The target is a phage tail fiber assembly protein.

Target sequence: MKDAEAEKLFRIREAEGTKNSLMQVAGEHIAPLQDAADLEIATEEETSLLEAWKKYRVLLNRVDTSTAPDIEWPIIPAL

Starting nanobody, numbered sequentially along the chain: QVQLQESGGGLVQPGGSLRLSCAASGTISLLLVAGWYRQAPGKERELVASIDHNDDTYYAESVEGRFTISRDNVKNTLYLQMNSLKPEDTAMYYCRDPAYNSWGQGTQVTVSS

Here is the predicted structure of the unmutated complex.
Amino acid sequence: MKDAEAEKLFRIREAEGTKNSLMQVAGEHIAPLQDAADLEIATEEETSLLEAWKKYRVLLNRVDTSTAPDIEWPIIPAL
Amino acid sequence: QVQLQESGGGLVQPGGSLRLSCAASGTISLLLVAGWYRQAPGKERELVASIDHNDDTYYAESVEGRFTISRDNVKNTLYLQMNSLKPEDTAMYYCRDPAYNSWGQGTQVTVSS
Repeated sequence: MKDAEAEKLFRIREAEGTKNSLMQVAGEHIAPLQDAADLEIATEEETSLLEAWKKYRVLLNRVDTSTAPDIEWPIIPAL
Repeated sequence: QVQLQESGGGLVQPGGSLRLSCAASGTISLLLVAGWYRQAPGKERELVASIDHNDDTYYAESVEGRFTISRDNVKNTLYLQMNSLKPEDTAMYYCRDPAYNSWGQGTQVTVSS
């Protein structure tokens, strides 16, 4: 198997790691915002940010890593 | 929104070492998932190394054992330590942050006797 095939597999494995890592980050941001919403003490800003992070996570989950390196990553919300 | 600035490139002899830096401007944790790519003249840009949120690293076969990627989250800086450099490592090296679809402008590495 030539370098081109190994390179493609490397890019896919790396892209999978990227997706998994960003999914973890999204979950970490969503959890406290969801708690605030569940307790009905979320501010307007927290509610907006929760929606943005949920939309981000939905789009991120849909990313097909087998198309690496031609992946269009969703833009992470403002931190 | 995120700007990446590479530095540390230069001219070095085969067998030498260089340490590249990529400084991210903006908010903390801009380099949650980040990597180094390189492009030699007339060739496609290729992934060299990356590091993810959990500090797991990925290396192209051509550089494994010779290059080390690392990150300093306090300084918001990504590094690439390049040892045992070869002429085929000659390229423009770019920093990338996929969370923001950001690229740096690049730093030239030239390995020549």

All structures and outcomes here are computed, with each change judged from a predicted interface rather than measured.

## Trial 1: CDR2 and CDR3

What do Tyr58Phe and Ala99Lys do to the starting nanobody, the first template? They are predicted to destabilize the complex greatly. Tyr58 originally packs against target Phe10 and Glu14, while Ala99 touches target Ile76 and shares a backbone hydrogen bond with it. The variant has no reliable placement, so its contacts are unknown.

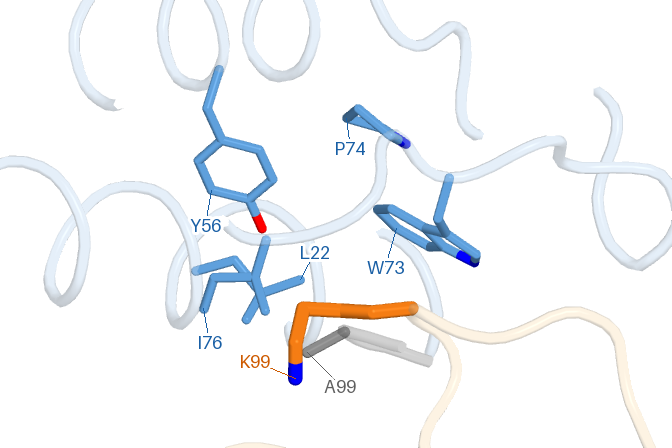
Ala99Lys overlaid on the template's pose near target Leu22, Trp73 and Ile76, with the old side chain gray, the new one orange and target residues blue. Here and below, any dashes link polar atoms that lie close in one sampled model; the text counts only contacts that most of the models share.

## Trial 2: CDR1 and CDR3

How do Val33Gln and Asn101Gly fare? Predicted binding is much weaker, with no dependable pose. Val33 lies against target Thr18 and Leu22, and Asn101 touches target Ile75 and hydrogen-bonds to the backbone of Trp73. Glutamine may suit the first patch poorly, and glycine has no side chain for the second.

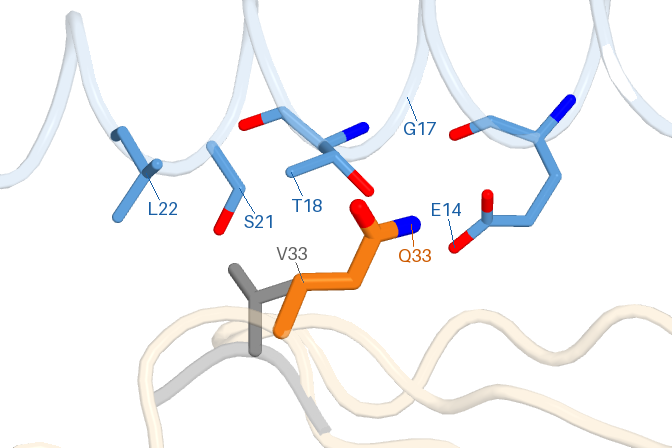
Val33Gln overlaid on the template's pose near target Thr18 and Leu22.

## Trial 3: Positions 27 and 99

What about Thr27Ile with Ala99Leu? The pair is predicted to be very harmful. Thr27 only grazes target Leu79, whereas Ala99 sits directly against target Ile76. The new side chains cannot be placed with confidence, leaving the cause open.

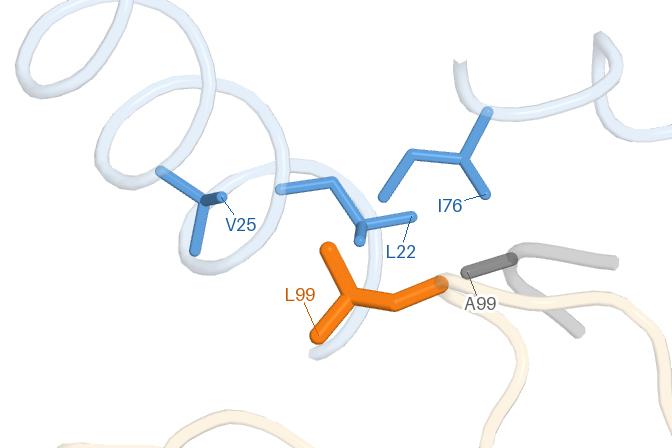
Ala99Leu near target Leu22, Val25 and Ile76.

## Trial 4: Glycine and proline

What follows from Leu32Gly and Ala99Pro? The complex is predicted to be far less stable, and its arrangement is uncertain. Glycine removes the side chain covering target Val25, a plausible cost, but proline's effect beside target Ile76 cannot be separated from it.

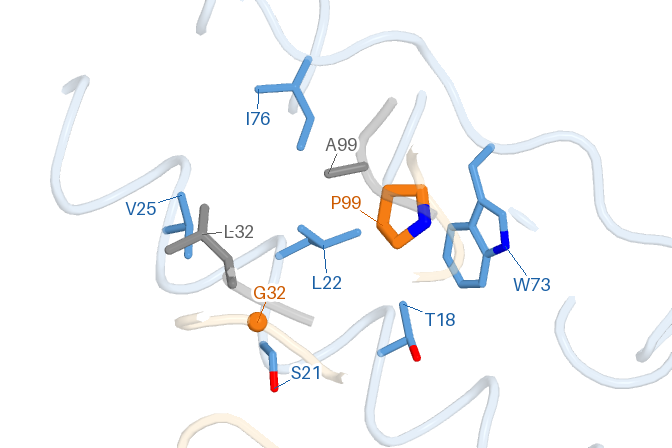
Ala99Pro and Leu32Gly near target Leu22, Val25 and Ile76.

## Trial 5: Positions 50 and 99

How does the template respond to Ser50Glu and Ala99Val? It is predicted to bind much more weakly. Ser50 hydrogen-bonds to target Glu14, so glutamate here could set two negative charges together. Without a credible pose, that remains an inference, and valine beside target Ile76 may also contribute.

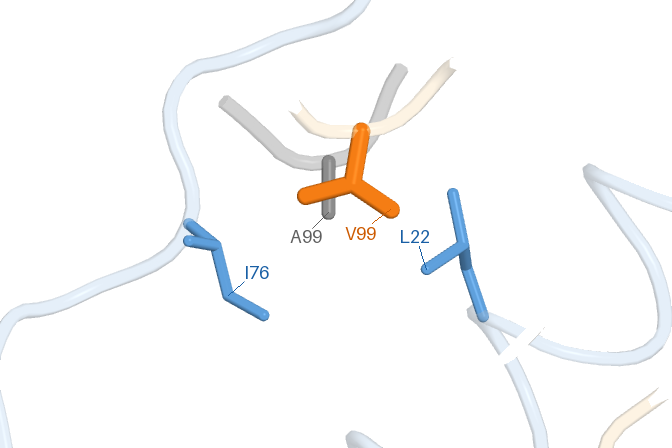
Ala99Val near target Leu22 and Ile76.

## Trial 6: Two leucines

What happens with Tyr58Leu and Ala99Leu? Together they are predicted to be strongly destabilizing. The original residues meet target Phe10, Glu14 and Ile76, but no trustworthy contacts emerge for their replacements. Ala99Leu has now accompanied two large losses, which casts suspicion on it.

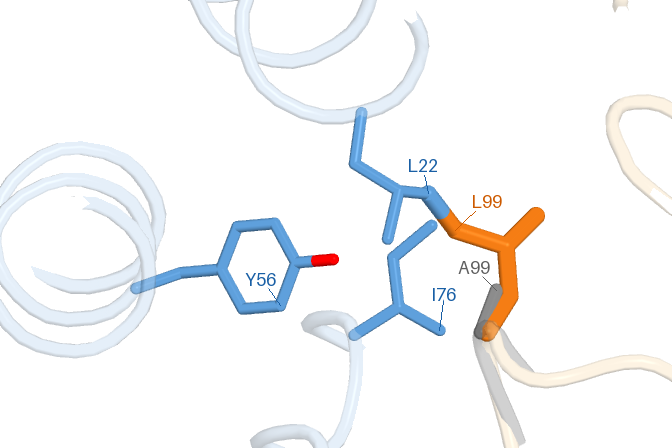
Ala99Leu near target Leu22, Tyr56 and Ile76.

## Trial 7: Positions 52 and 98

What is the effect of Asp52Trp and Pro98Gly? They are predicted to do great harm, leaving no convincing pose. Asp52 skims target Gly17 and Ser21, where tryptophan might crowd the helix. Glycine gives up the ring that Pro98 rests on target Thr18 and Trp73.

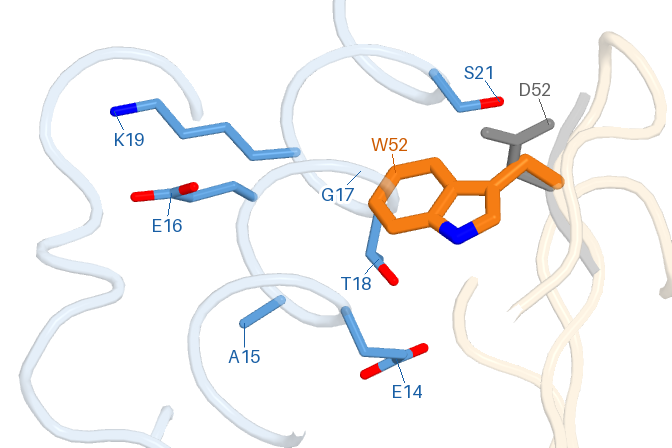
Asp52Trp overlaid on the template's pose near target Gly17, Thr18 and Ser21.

## Trial 8: Within CDR1

How do Thr27Tyr and Val33Asn compare with the template? Binding is predicted to weaken sharply, and the docking is unresolved. Thr27 hardly reaches target Leu79, but Val33 covers target Thr18 and Leu22. A second loss involving a polar amide at 33 suggests a preference for nonpolar packing, though neither change stands alone.

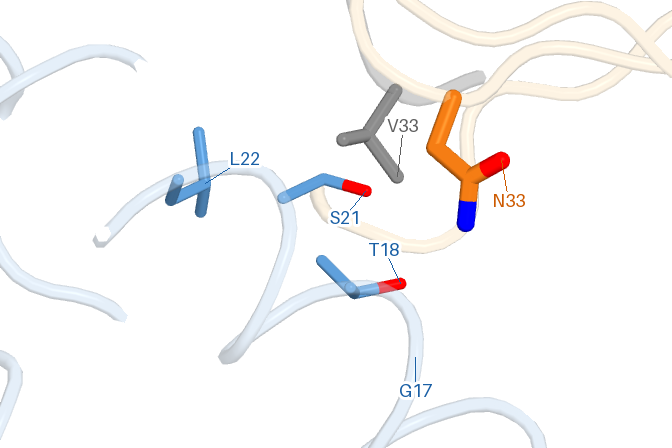
Val33Asn near target Thr18, Ser21 and Leu22.

## Trial 9: Positions 32 and 53

What comes of Leu32Gln and His53Thr? The prediction is a far less stable complex with no settled pose. Leu32 and His53 both touch target Val25, and His53 also meets target Gln24 and makes a backbone hydrogen bond with Ser21. A more polar residue and a shorter one may cover this helix less well.

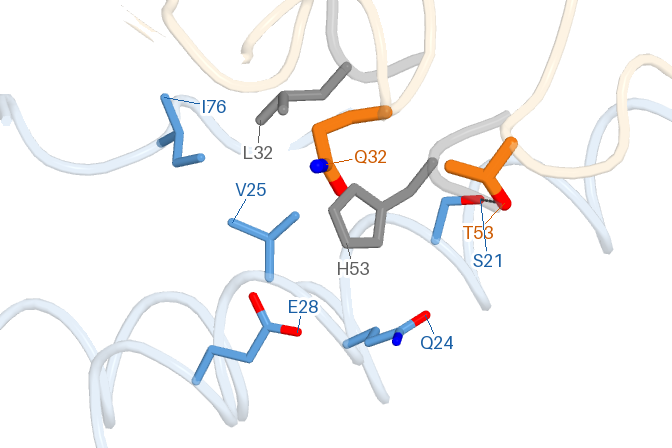
His53Thr and Leu32Gln near target Ser21, Gln24 and Val25.

## Trial 10: Within CDR3

Where do Arg96Val and Ala99Leu lead? They lead to much weaker predicted binding, again without a usable pose. Arg96 only brushes target Trp73, so its contacts explain little. Leucine at 99, beside target Ile76, has now fared badly with three different partners.

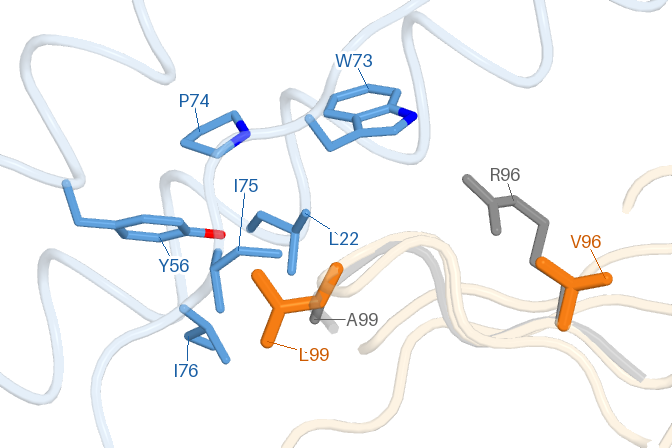
Ala99Leu and Arg96Val overlaid on the template's pose near target Leu22, Trp73 and Ile76.

## Trial 11: Neighbors in CDR2

What do Tyr58His and Tyr59Glu bring? They are predicted to be harmless, with no clear gain, so the template stays. His58 keeps target Phe10 but loses Glu14, and position 59 remains at the fringe of Phe10. Binder Ser50 loses its hydrogen bond to target Glu14, and Asn101 leaves target Ile75. New packing by binder Ile28 and Leu47, on target Ala78 and Arg11 respectively, may compensate.

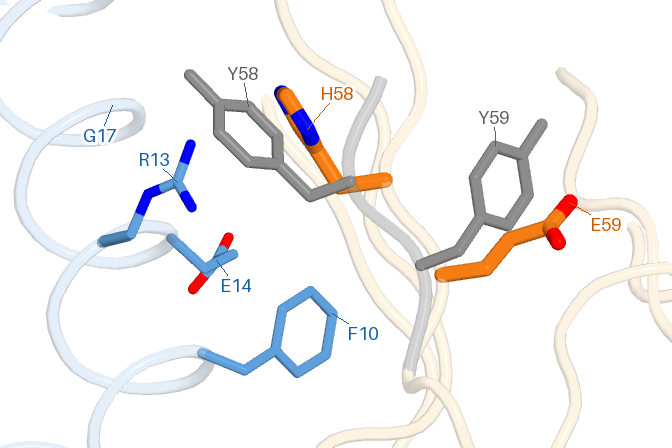
Tyr58His and Tyr59Glu near target Phe10 and Glu14.

## Trial 12: Two tyrosines

How does the complex take Tyr58Trp and Tyr100Val? It is predicted to be severely destabilized, with the nanobody's position in doubt. Tryptophan may be too bulky against target Phe10 and Glu14, or valine too short to replace Tyr100's packing on target Ile76.

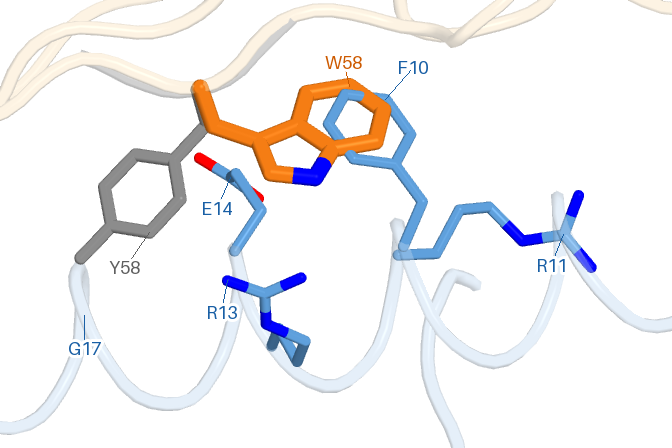
Tyr58Trp overlaid on the template's pose near target Phe10 and Glu14.

## Trial 13: Positions 54 and 98

What results from Asn54Lys and Pro98Tyr? The nanobody is predicted to bind more tightly, and this variant becomes the template. Lys54 keeps asparagine's hydrogen bond to target Gln24. Tyr98 retains proline's contacts with target Thr18 and Trp73, and also packs against and hydrogen-bonds to target Glu14.

A long ring tipped with a hydroxyl plausibly suits this mixed surface, though the changes share the credit. The gain comes despite binder Tyr58 leaving target Phe10 and Asn101 losing its hydrogen bond to target Trp73.

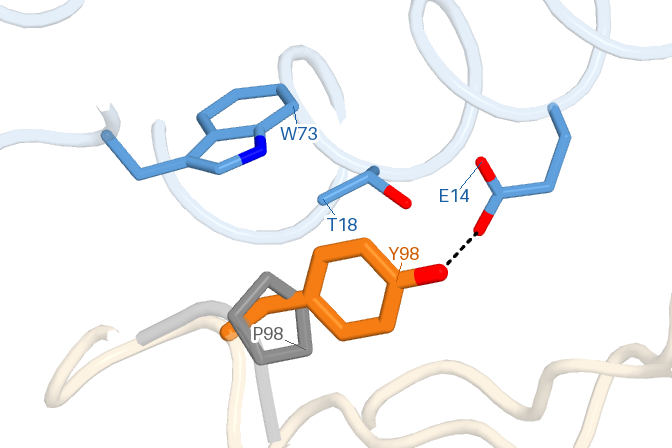
Pro98Tyr near target Glu14, Thr18 and Trp73.

## Trial 14: Positions 29 and 99

What do Ser29Tyr and Ala99Pro do to this template? Predicted stability is essentially unchanged, and neither is kept. Ser29 scarcely touches target Leu79, whereas Tyr29 packs on target His29, Trp53 and Ile76. Pro99 preserves both the packing and the backbone hydrogen bond with target Ile76, so proline can fit here. The contacts do not explain why the added packing yields no gain.

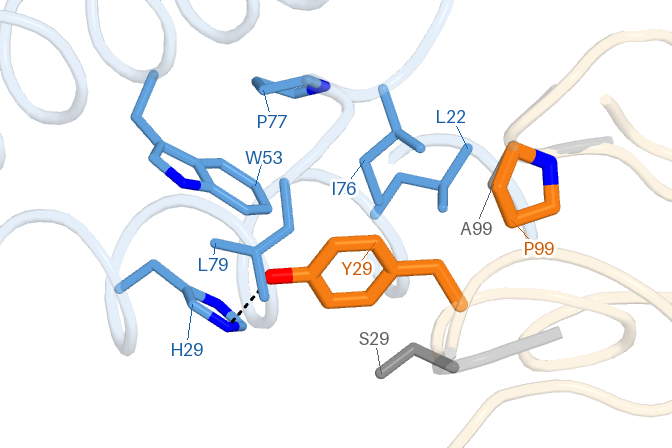
Ala99Pro and Ser29Tyr near target Leu22, His29, Trp53 and Ile76.

## Trial 15: Neighbors in CDR3

How do Tyr98Ile and Ala99Met turn out? They are predicted to be harmful, and the template stays. Ile98 keeps only target Trp73, giving up Thr18 and the Glu14 hydrogen bond, while binder Val33 also loses target Thr18. Met99 holds the backbone bond to target Ile76 but packs on Leu22, Val25 and Trp53 instead. A long, flexible side chain can apparently fit at 99, so the losses around 98 may matter more.

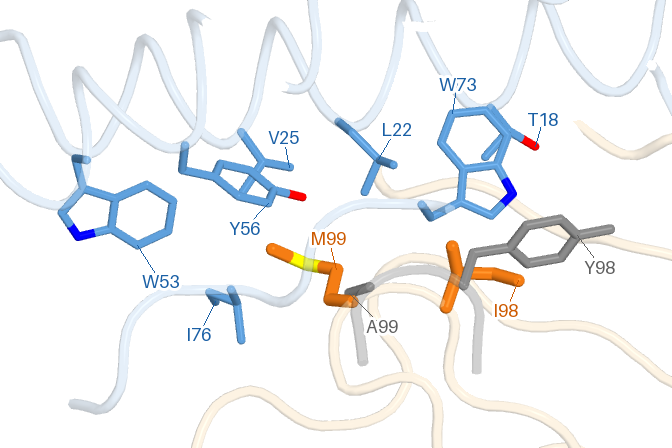
Ala99Met and Tyr98Ile near target Thr18, Leu22, Val25, Trp53 and Trp73.

## Trial 16: Positions 29 and 58

What happens when Ser29Tyr joins Tyr58Leu? The pair is predicted to stabilize the complex, and both enter the template. Tyr29 again reaches target His29, Trp53 and Ile76, an aromatic and nonpolar patch suited to its ring. Leu58 packs on target Phe10 and Glu14, where the template's tyrosine meets only Glu14.

Binder Ile28 and Asn101 gain contact with target Ala78 and Trp73 respectively, while Asp52 leaves target Ser21. Since Ser29Tyr gives no gain alongside Ala99Pro, its value may depend on its partner.

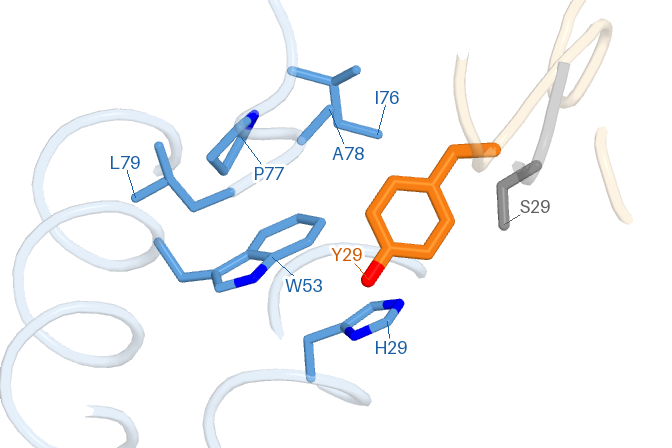
Ser29Tyr near target His29, Trp53 and Ile76.

## Trial 17: CDR1 and CDR3

What is the outcome of Thr27Ile and Ala99Gly? Binding is predicted to be weaker, so both are dropped. Ile27, like threonine, only grazes target Ala78. Gly99 keeps the backbone hydrogen bond to target Ile76 but no longer packs against it, and binder Ile28 loses target Ala78. Alanine's methyl group therefore seems useful.

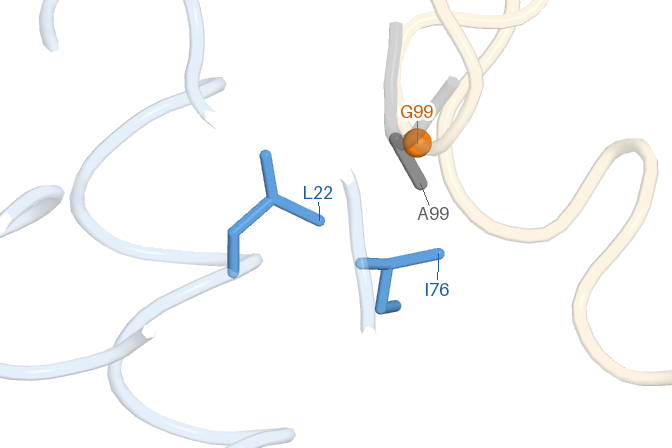
Ala99Gly near target Leu22 and Ile76.

## What the predictions favor

The best design comes from trial 16 and carries Ser29Tyr, Asn54Lys, Tyr58Leu and Pro98Tyr. It is predicted to bind much more tightly than the starting nanobody, with moderate confidence in the interface.

Final sequence: QVQLQESGGGLVQPGGSLRLSCAASGTIYLLLVAGWYRQAPGKERELVASIDHKDDTLYAESVEGRFTISRDNVKNTLYLQMNSLKPEDTAMYYCRDYAYNSWGQGTQVTVSS

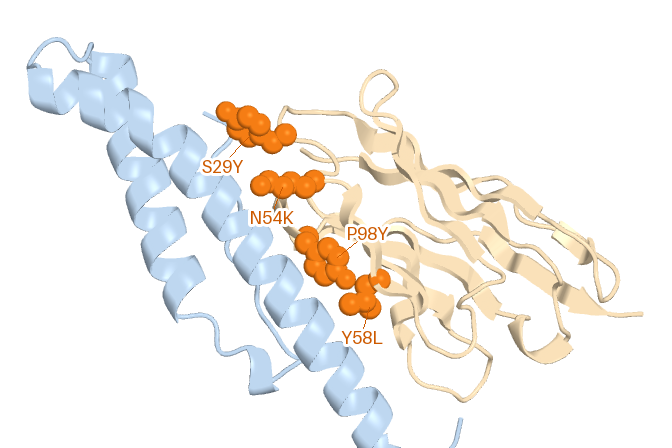
The final complex, with the target pale blue, the binder pale orange and side chains that differ from the start as orange spheres.

Along the target's helical face, the predictions favor nonpolar binder residues: Leu47 and Leu58 on Phe10 and Glu14, Val33 on Thr18 and Leu22, and Leu32 on Val25. Binder His53 supplies hydrogen bonds to target Ser21 and Gln24. Tyrosine at 98 links target Glu14, Thr18 and Trp73, while tyrosine at 29 covers target His29, Trp53 and Ile76. Against the target's terminal loop, they favor a compact residue such as Ala99, which packs on Ile76 and bonds to its backbone, beside the broad ring of Tyr100.

The changes to avoid are less certain, because all come in pairs. The predictions disfavor polar amides at binder positions 32 and 33, a negative charge at 50, tryptophan at 52 or 58, leucine, valine or lysine at 99, and glycine wherever a side chain packs against the target.